# Reading a minibinder interface, change by change

The target is the SMP-30/Gluconolactonase/LRE-like region domain-containing protein of Amphimedon queenslandica, possibly just one domain of it.

Target sequence: MSTDGKGNILVADYNNNRVQIFKEDGTFVQVIQCDGKATDVAVDNEGKIHVTIQSQHHVQVFSSDGKTHLDTYNNPAGNFNTPNGIAIDDEGYIFISCNNGYLHVLSPDRKEVKLISGLSNLWGVALDKDGYIYVAEYGNNL

Starting minibinder, 85 residues: REYPVERFIVVEEKTVNVDGNEYDALIFRSESGKKKIALFASPDGTVASAAFFLDGELVFRERLPPNTTIAEAFRELLERFRLRQ

Computed backbone of the complex, before any changes:
Amino acid sequence: MSTDGKGNILVADYNNNRVQIFKEDGTFVQVIQCDGKATDVAVDNEGKIHVTIQSQHHVQVFSSDGKTHLDTYNNPAGNFNTPNGIAIDDEGYIFISCNNGYLHVLSPDRKEVKLISGLSNLWGVALDKDGYIYVAEYGNNL
Amino acid sequence: REYPVERFIVVEEKTVNVDGNEYDALIFRSESGKKKIALFASPDGTVASAAFFLDGELVFRERLPPNTTIAEAFRELLERFRLRQ
């Protein structure tokens, strides 16, 4: 889940192809309909909502009020193969962890500036304030 | 510049029963071995609760909103841990 700058909580509802928006007190605000299985959600520096769509191998972008689908993107050098996690830093860089073991780093204008390989089935990604990236990895040695 | 990555790797997956409810417990351990995250997933694949451990000691537990994904749970726990440091 993520928060916006308006006191709302956004939760990817994987089983229903949507993002749910609640106030912090739990009051339902709205639903954002997605075109596939939503796994994660992040809010960028302009307040736009980015949703990883695992089943469609892309990210959908919605307006800050959640009412308008603005954009859809994937990796310019190739598609995001089964994206699971997304995080956006204070500079607008976008980090997308994928089930195929790649961690994609995109600049704010959606250009891939780094592809981190050598990992396994990535489920989540988190950032800290010092620029460290944390990934949740399901090892393929199982 | 480099992009430093710390990996949390699943080291255990087991079914547990808590108060009559069945969960799939996913245990992640950081590469350093100092941090551990336990996610308790319901049969539908959503994460109901989670716990963070440092050096074998429980630091906090958290109940998560309905429909929370594994990706969301992981990020929430790490953000909460970083806010406590």

At the site, the binder's first strand pairs with the target's backbone at Ile133, Val135 and Glu137. A binder helix lies across target strands, meeting both the largely nonpolar surface around Val125 and Tyr134 and the acidic Asp40. All structures and binding effects here come from computation, not measurement.

Each design changes binder residues in the running best, initially the starting sequence, and is compared with it.

## Design 1

Q: Binder Arg7 forms a salt bridge with target Glu137, while binder Glu72 hydrogen-bonds to the target backbone at Met1 and Ala12. What does p.Arg7Lys/p.Glu72Asp do?

A: It brings a large predicted loss. Lys7 keeps the bridge, but Asp72 loses the hydrogen bonds and packing while staying near target Asp40. The shorter acid probably suffers repulsion without reaching the compensating contacts.

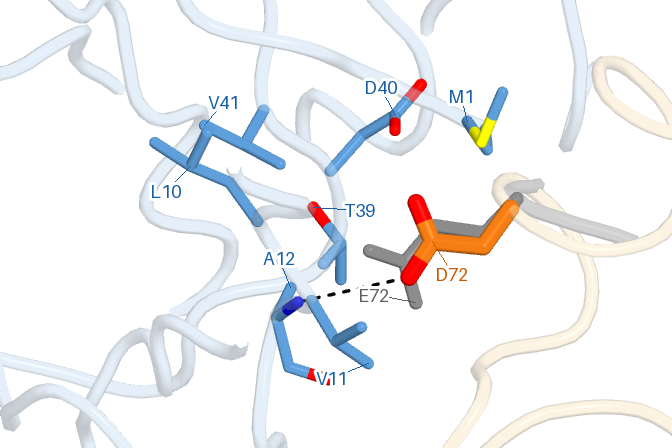
Binder p.Glu72Asp, old side chain gray and new orange, with target residues including Met1, Ala12 and Asp40 in blue. Dashes in these pictures mark polar contacts in a single prediction; a bond that most other predictions lack is treated as absent in the text.

## Design 2

Q: Binder Ile70 rests on target Trp123, and binder Phe74 against target Gly124, Val125, Tyr134, Val135 and Ala136. How does p.Ile70Glu/p.Phe74Tyr fare?

A: The predicted effect is strongly negative, and no reliable bound arrangement emerges. Burying a charge or hydroxyl on this nonpolar surface may be costly.

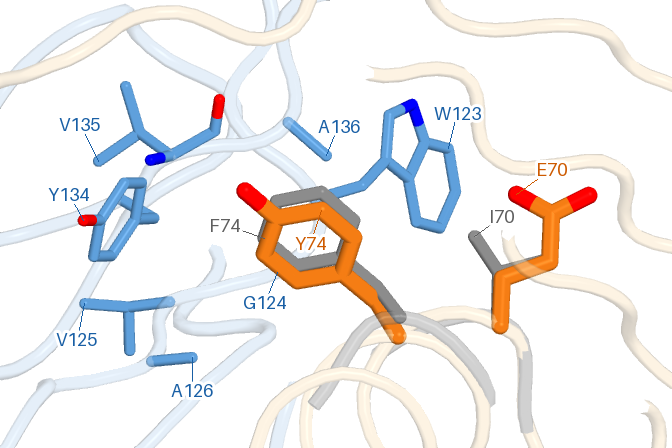
Binder p.Ile70Glu/p.Phe74Tyr beside target Trp123, Val125 and Tyr134.

## Design 3

Q: Binder Val10 touches target Tyr138. Binder Arg75 pairs with target Asp40 and hydrogen-bonds to Met1, Ser2, Val41 and Ile86. What follows from p.Val10Leu/p.Arg75Lys?

A: A predicted gain makes this the running best. Leu10 additionally reaches target Leu142, while Lys75 keeps the salt bridge and the bonds to target Val41 and Ile86. Extra packing or a better-fitting cation could be responsible.

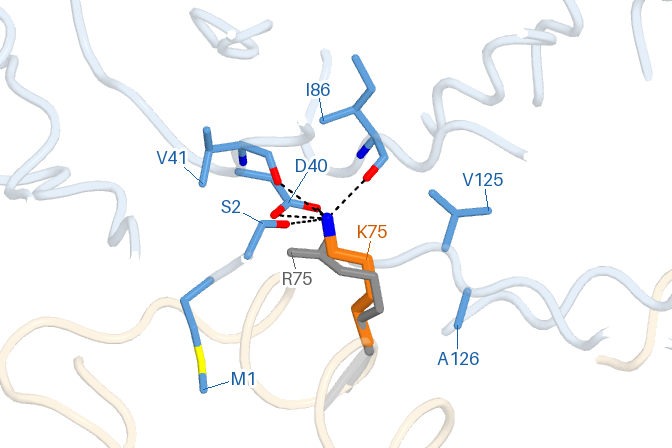
Binder p.Arg75Lys among target Asp40, Val41 and Ile86.

## Design 4

Q: Binder Tyr3 nestles among target Phe95, Val105, Lys114 and Ile133, and binder Pro4 meets target Gly131 and Tyr132. What about p.Tyr3Ser/p.Pro4Lys?

A: The result is a predicted loss. Lys4 preserves the strand pairing, but Ser3 only grazes the target, suggesting that the missing ring matters.

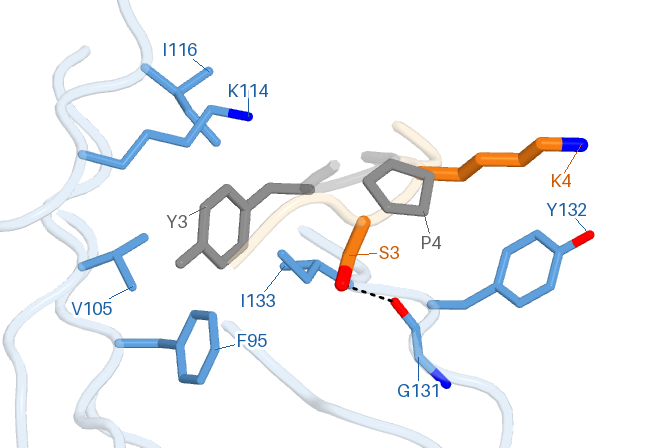
Binder p.Tyr3Ser/p.Pro4Lys with target Phe95, Tyr132 and Ile133.

## Design 5

Q: Binder Phe8 lies on target Tyr134, and binder Glu72 sits close to target Asp40, a like charge. What happens with p.Phe8Glu/p.Glu72Leu?

A: The predicted loss is large, and the binder cannot be placed with confidence. Leucine removes the repulsion but has no side-chain hydrogen bonding, while glutamate replaces a ring. Either could hurt.

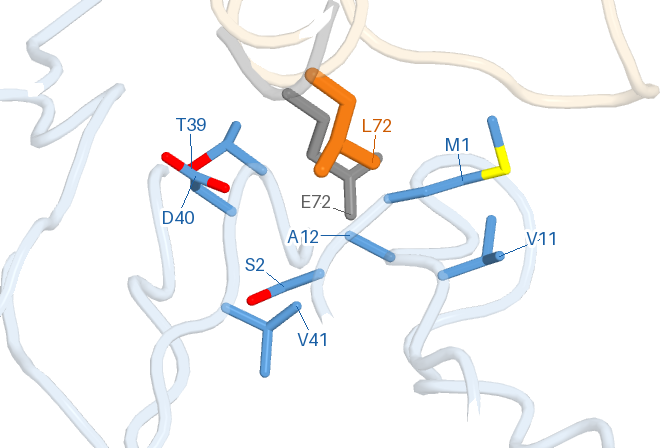
Binder p.Glu72Leu near target Met1, Ala12 and Asp40.

## Design 6

Q: Binder Pro4 pairs with target Ile133, and Glu72 reaches from the binder helix to target Met1 and Ala12. Where does p.Pro4Val/p.Glu72Pro lead?

A: To a large predicted loss. Val4 maintains the pairing. Pro72 touches target Met1, Thr39 and Asp40 but makes no hydrogen bonds to them, a likely cost, and it may also strain the helix.

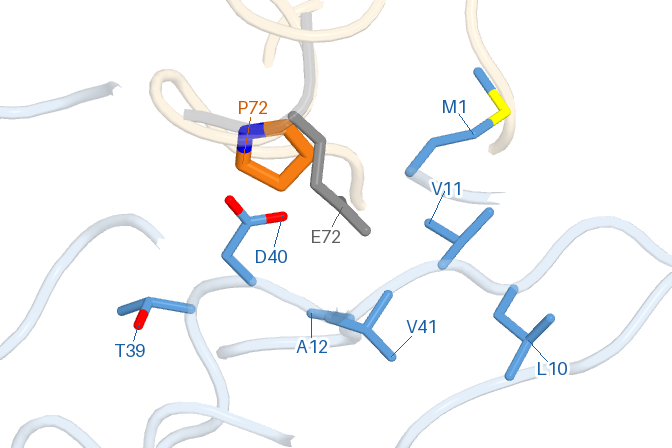
Binder p.Glu72Pro beside target Met1, Thr39 and Asp40.

## Design 7

Q: Binder Arg7 and Lys75 bridge to target Glu137 and Asp40 respectively, and binder Phe28 contacts target Trp123 and Ala136. How does p.Arg7Glu/p.Phe28Leu/p.Lys75Glu compare?

A: Its predicted effect is strongly negative. Both salt bridges become like-charge encounters, and Leu28 retains only target Ala136. Glu75 also loses its bonds to the target backbone, making it a plausible but unproven culprit.

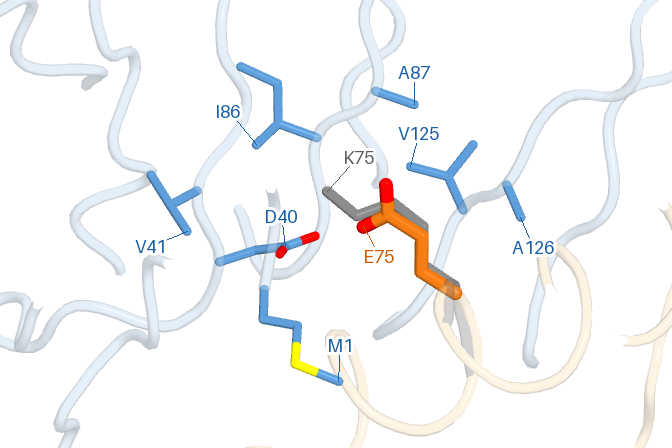
Binder p.Lys75Glu with target Asp40, Val41 and Ile86.

## Design 8

Q: Binder Glu72 bonds to target Met1 and Ala12, and binder Arg82 leans on target Asp128 and Lys129. What comes of p.Glu72Asp/p.Arg82Lys?

A: A large predicted loss follows. Asp72 holds target Met1 but misses Ala12, and Lys82 leaves target Lys129. Together with design 1, this suggests that aspartate is too short here.

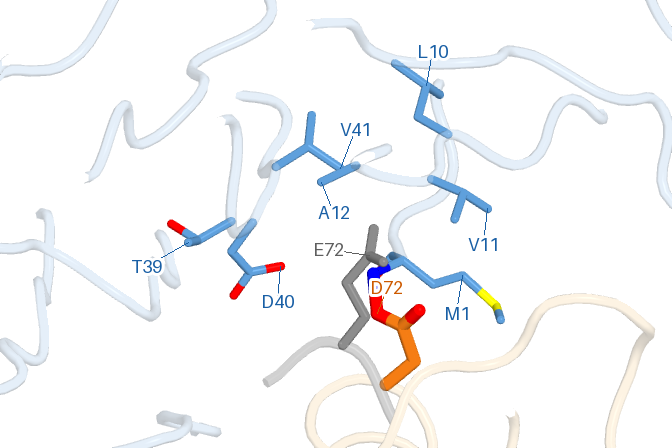
Binder p.Glu72Asp near target Met1, Val11 and Ala12.

## Design 9

Q: Binder Tyr3 occupies the target's Phe95 patch, while binder Ala71 and Glu72 both touch target Asp40. What does p.Tyr3His/p.Ala71Asn/p.Glu72His produce?

A: The predicted effect is sharply negative. With no dependable model of the complex, contacts cannot explain why.

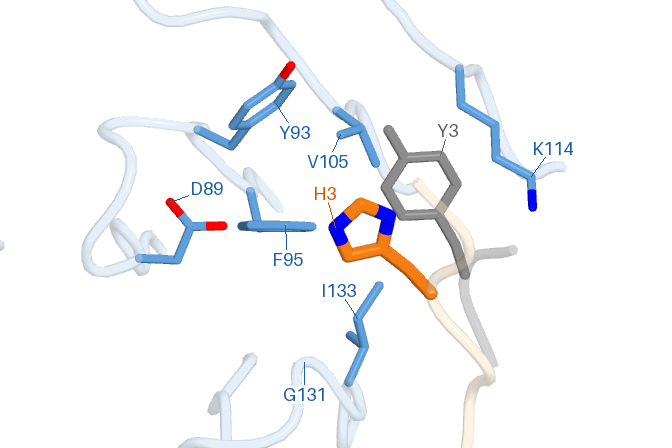
Binder p.Tyr3His among target Phe95, Val105 and Lys114.

## Design 10

Q: Binder Arg1 forms salt bridges with target Asp89 and Glu91, and binder Phe74 covers the surface around target Val125. How does p.Arg1Glu/p.Phe74Gln do?

A: It gives a large predicted loss and no trustworthy placement. Charge reversal beside two acids and a polar amide replacing a packed ring are both plausible causes.

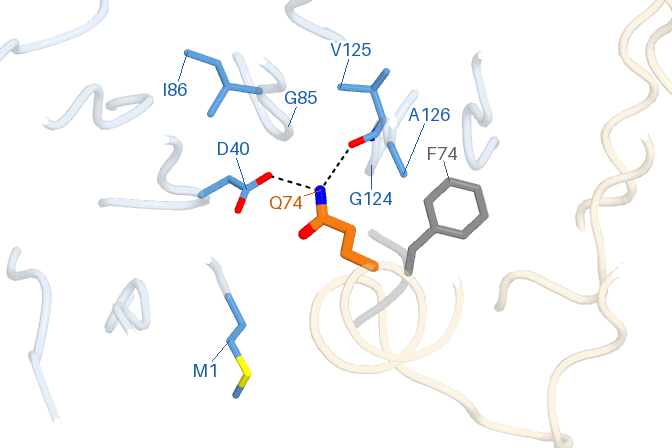
Binder p.Phe74Gln beside target Gly124, Val125 and Ala126.

## Design 11

Q: Binder Pro4 touches target Tyr132, binder Leu78 meets target Ala126 and Tyr134, and binder Arg82 adjoins target Asp128 and Lys129. What about p.Pro4Arg/p.Leu78Ile/p.Arg82Asp?

A: The predicted effect is positive, and all three changes enter the running best. Arg4 adds a hydrogen bond to target Tyr132, and Ile78 keeps the same partners. Asp82 gains a salt bridge to target Lys129 and a bond to its backbone, despite neighboring Asp128. The new polar contacts may explain the gain, though no change is tested alone.

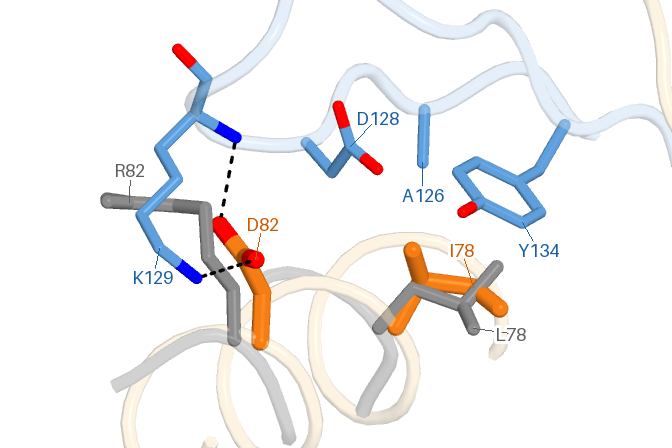
Binder p.Leu78Ile/p.Arg82Asp with target Ala126, Asp128, Lys129 and Tyr134.

## Design 12

Q: Binder Leu10 lies against target Tyr138, and binder Glu79 just brushes target Leu127. What is the effect of p.Leu10Lys/p.Glu79His?

A: The predicted effect is roughly neutral, so the running best stands. Lys10 preserves the backbone pairing and the packing, perhaps through its hydrocarbon stem, while His79 finds no lasting partner.

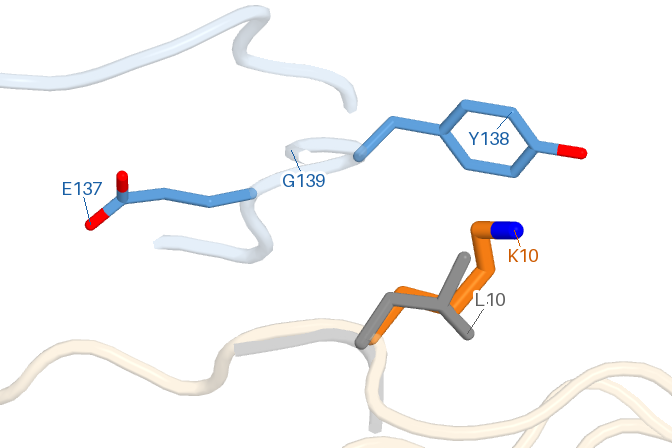
Binder p.Leu10Lys alongside target Glu137, Tyr138 and Gly139.

## Design 13

Q: Binder Arg7 bridges to target Glu137, and binder Phe8 rests on target Tyr134. How does p.Arg7Glu/p.Phe8Met turn out?

A: The prediction is essentially unchanged, and neither change is kept. Glu7 faces a like charge but still contacts target Leu119 and Val135, while Met8 retains the packing and backbone bonds. This stretch seems to depend more on pairing and packing than on the salt bridge.

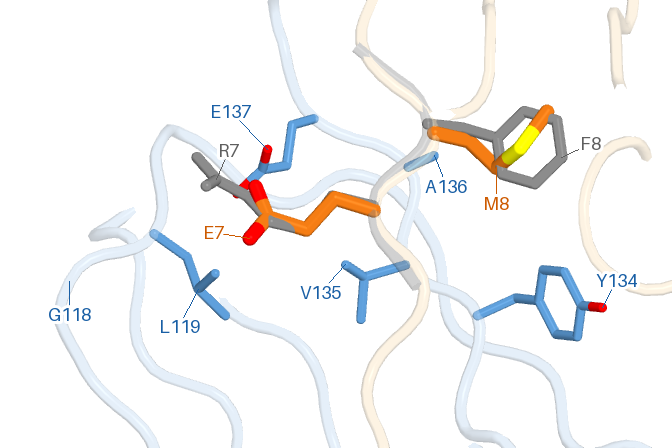
Binder p.Arg7Glu/p.Phe8Met near target Leu119, Tyr134 and Glu137.

## Design 14

Q: Binder Tyr3 contacts target Phe95 and Val105, and binder Glu72 bonds to target Met1 and Ala12 beside Asp40. What does p.Tyr3His/p.Glu72Lys yield?

A: It yields a predicted loss. His3 lets go of target Val105. Lys72 bonds instead to target Ser2 and Leu10, touching Asp40 without a salt bridge. Either the smaller ring or the rearranged bonds could account for it.

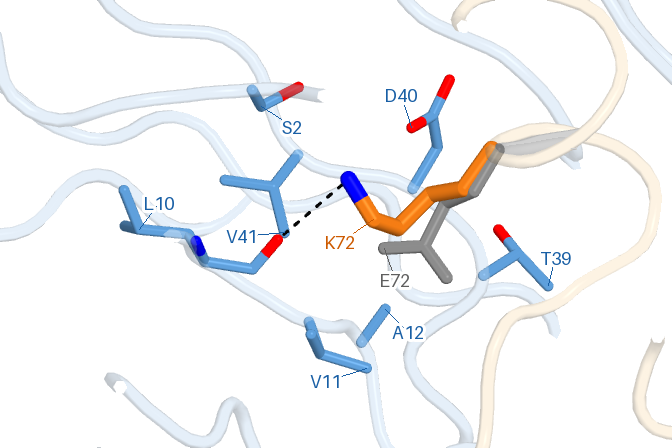
Binder p.Glu72Lys with target Ser2, Leu10 and Asp40.

## Design 15

Q: Binder Tyr3 sits by target Phe95, and binder Phe74 spans the target strands carrying Val125 and Val135. What follows from p.Tyr3Phe/p.Phe74Ile?

A: Here the predicted effect is negative. Phe3 adds target Tyr93 and Val113 to its contacts, but Ile74 reaches only target Ala136. The packing lost at 74 probably outweighs any benefit at 3.

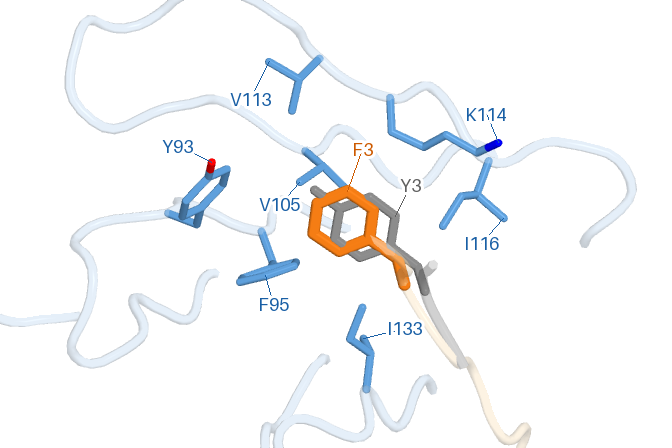
Binder p.Tyr3Phe among target Tyr93, Phe95 and Val113.

## Design 16

Q: Binder Glu13 has no stable target partner, while binder Phe28 and Ala71 touch target Ala136 and Asp40 respectively. How does p.Glu13Ile/p.Phe28Pro/p.Ala71Leu fare?

A: The predicted loss is large. Ile13 stays unengaged, Pro28 shifts to target Leu142, and Leu71 still meets target Asp40. The binder's first strand gains contacts, but its loop residues Pro65 and Asn67 lose some. Proline may disrupt the second strand, or leucine may crowd the interface.

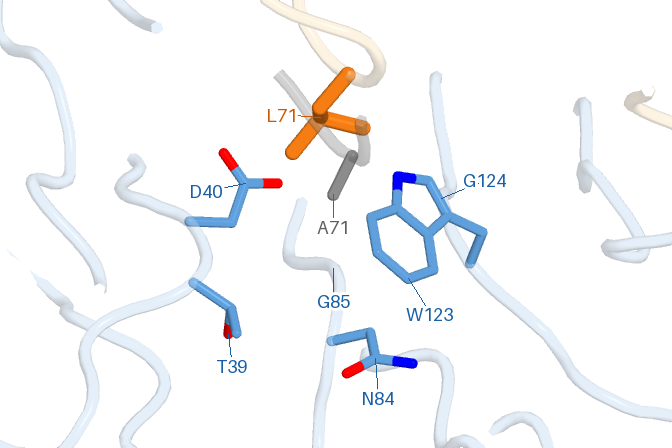
Binder p.Ala71Leu beside target Thr39, Asp40 and Trp123.

## What this target wants

The overall best is design 11, carrying p.Pro4Arg/p.Val10Leu/p.Arg75Lys/p.Leu78Ile/p.Arg82Asp. It shows a large predicted gain over the start and a confidently modelled interface.

Final sequence: REYRVERFILVEEKTVNVDGNEYDALIFRSESGKKKIALFASPDGTVASAAFFLDGELVFRERLPPNTTIAEAFKELIERFDLRQ

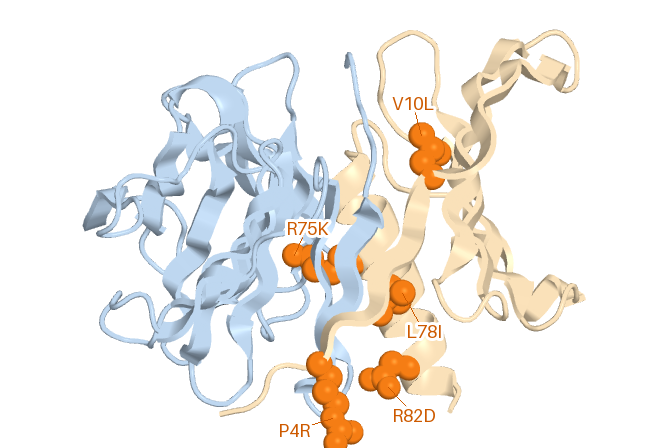
The final complex, with the target pale blue, the binder pale orange and side chains that differ from the start as orange spheres.

The predictions favor a binder strand paired with target Ile133 through Glu137, preceded by a large aromatic residue at binder position 3. Side chains along that strand look more adaptable: positions 7, 8 and 10 accept some substitutes that preserve packing.

On the binder helix, they favor Glu72 reaching the target backbone, Phe74 covering the nonpolar patch, and a cation at 75 facing target Asp40. Binder Arg4, Ile78 and Asp82 are favored as a group.

They argue against replacing binder Glu72 or Phe74, even with close relatives, shrinking Tyr3, placing acids at 70 or 75, or putting proline in the second strand. Because every design combines changes, each of these preferences remains an inference.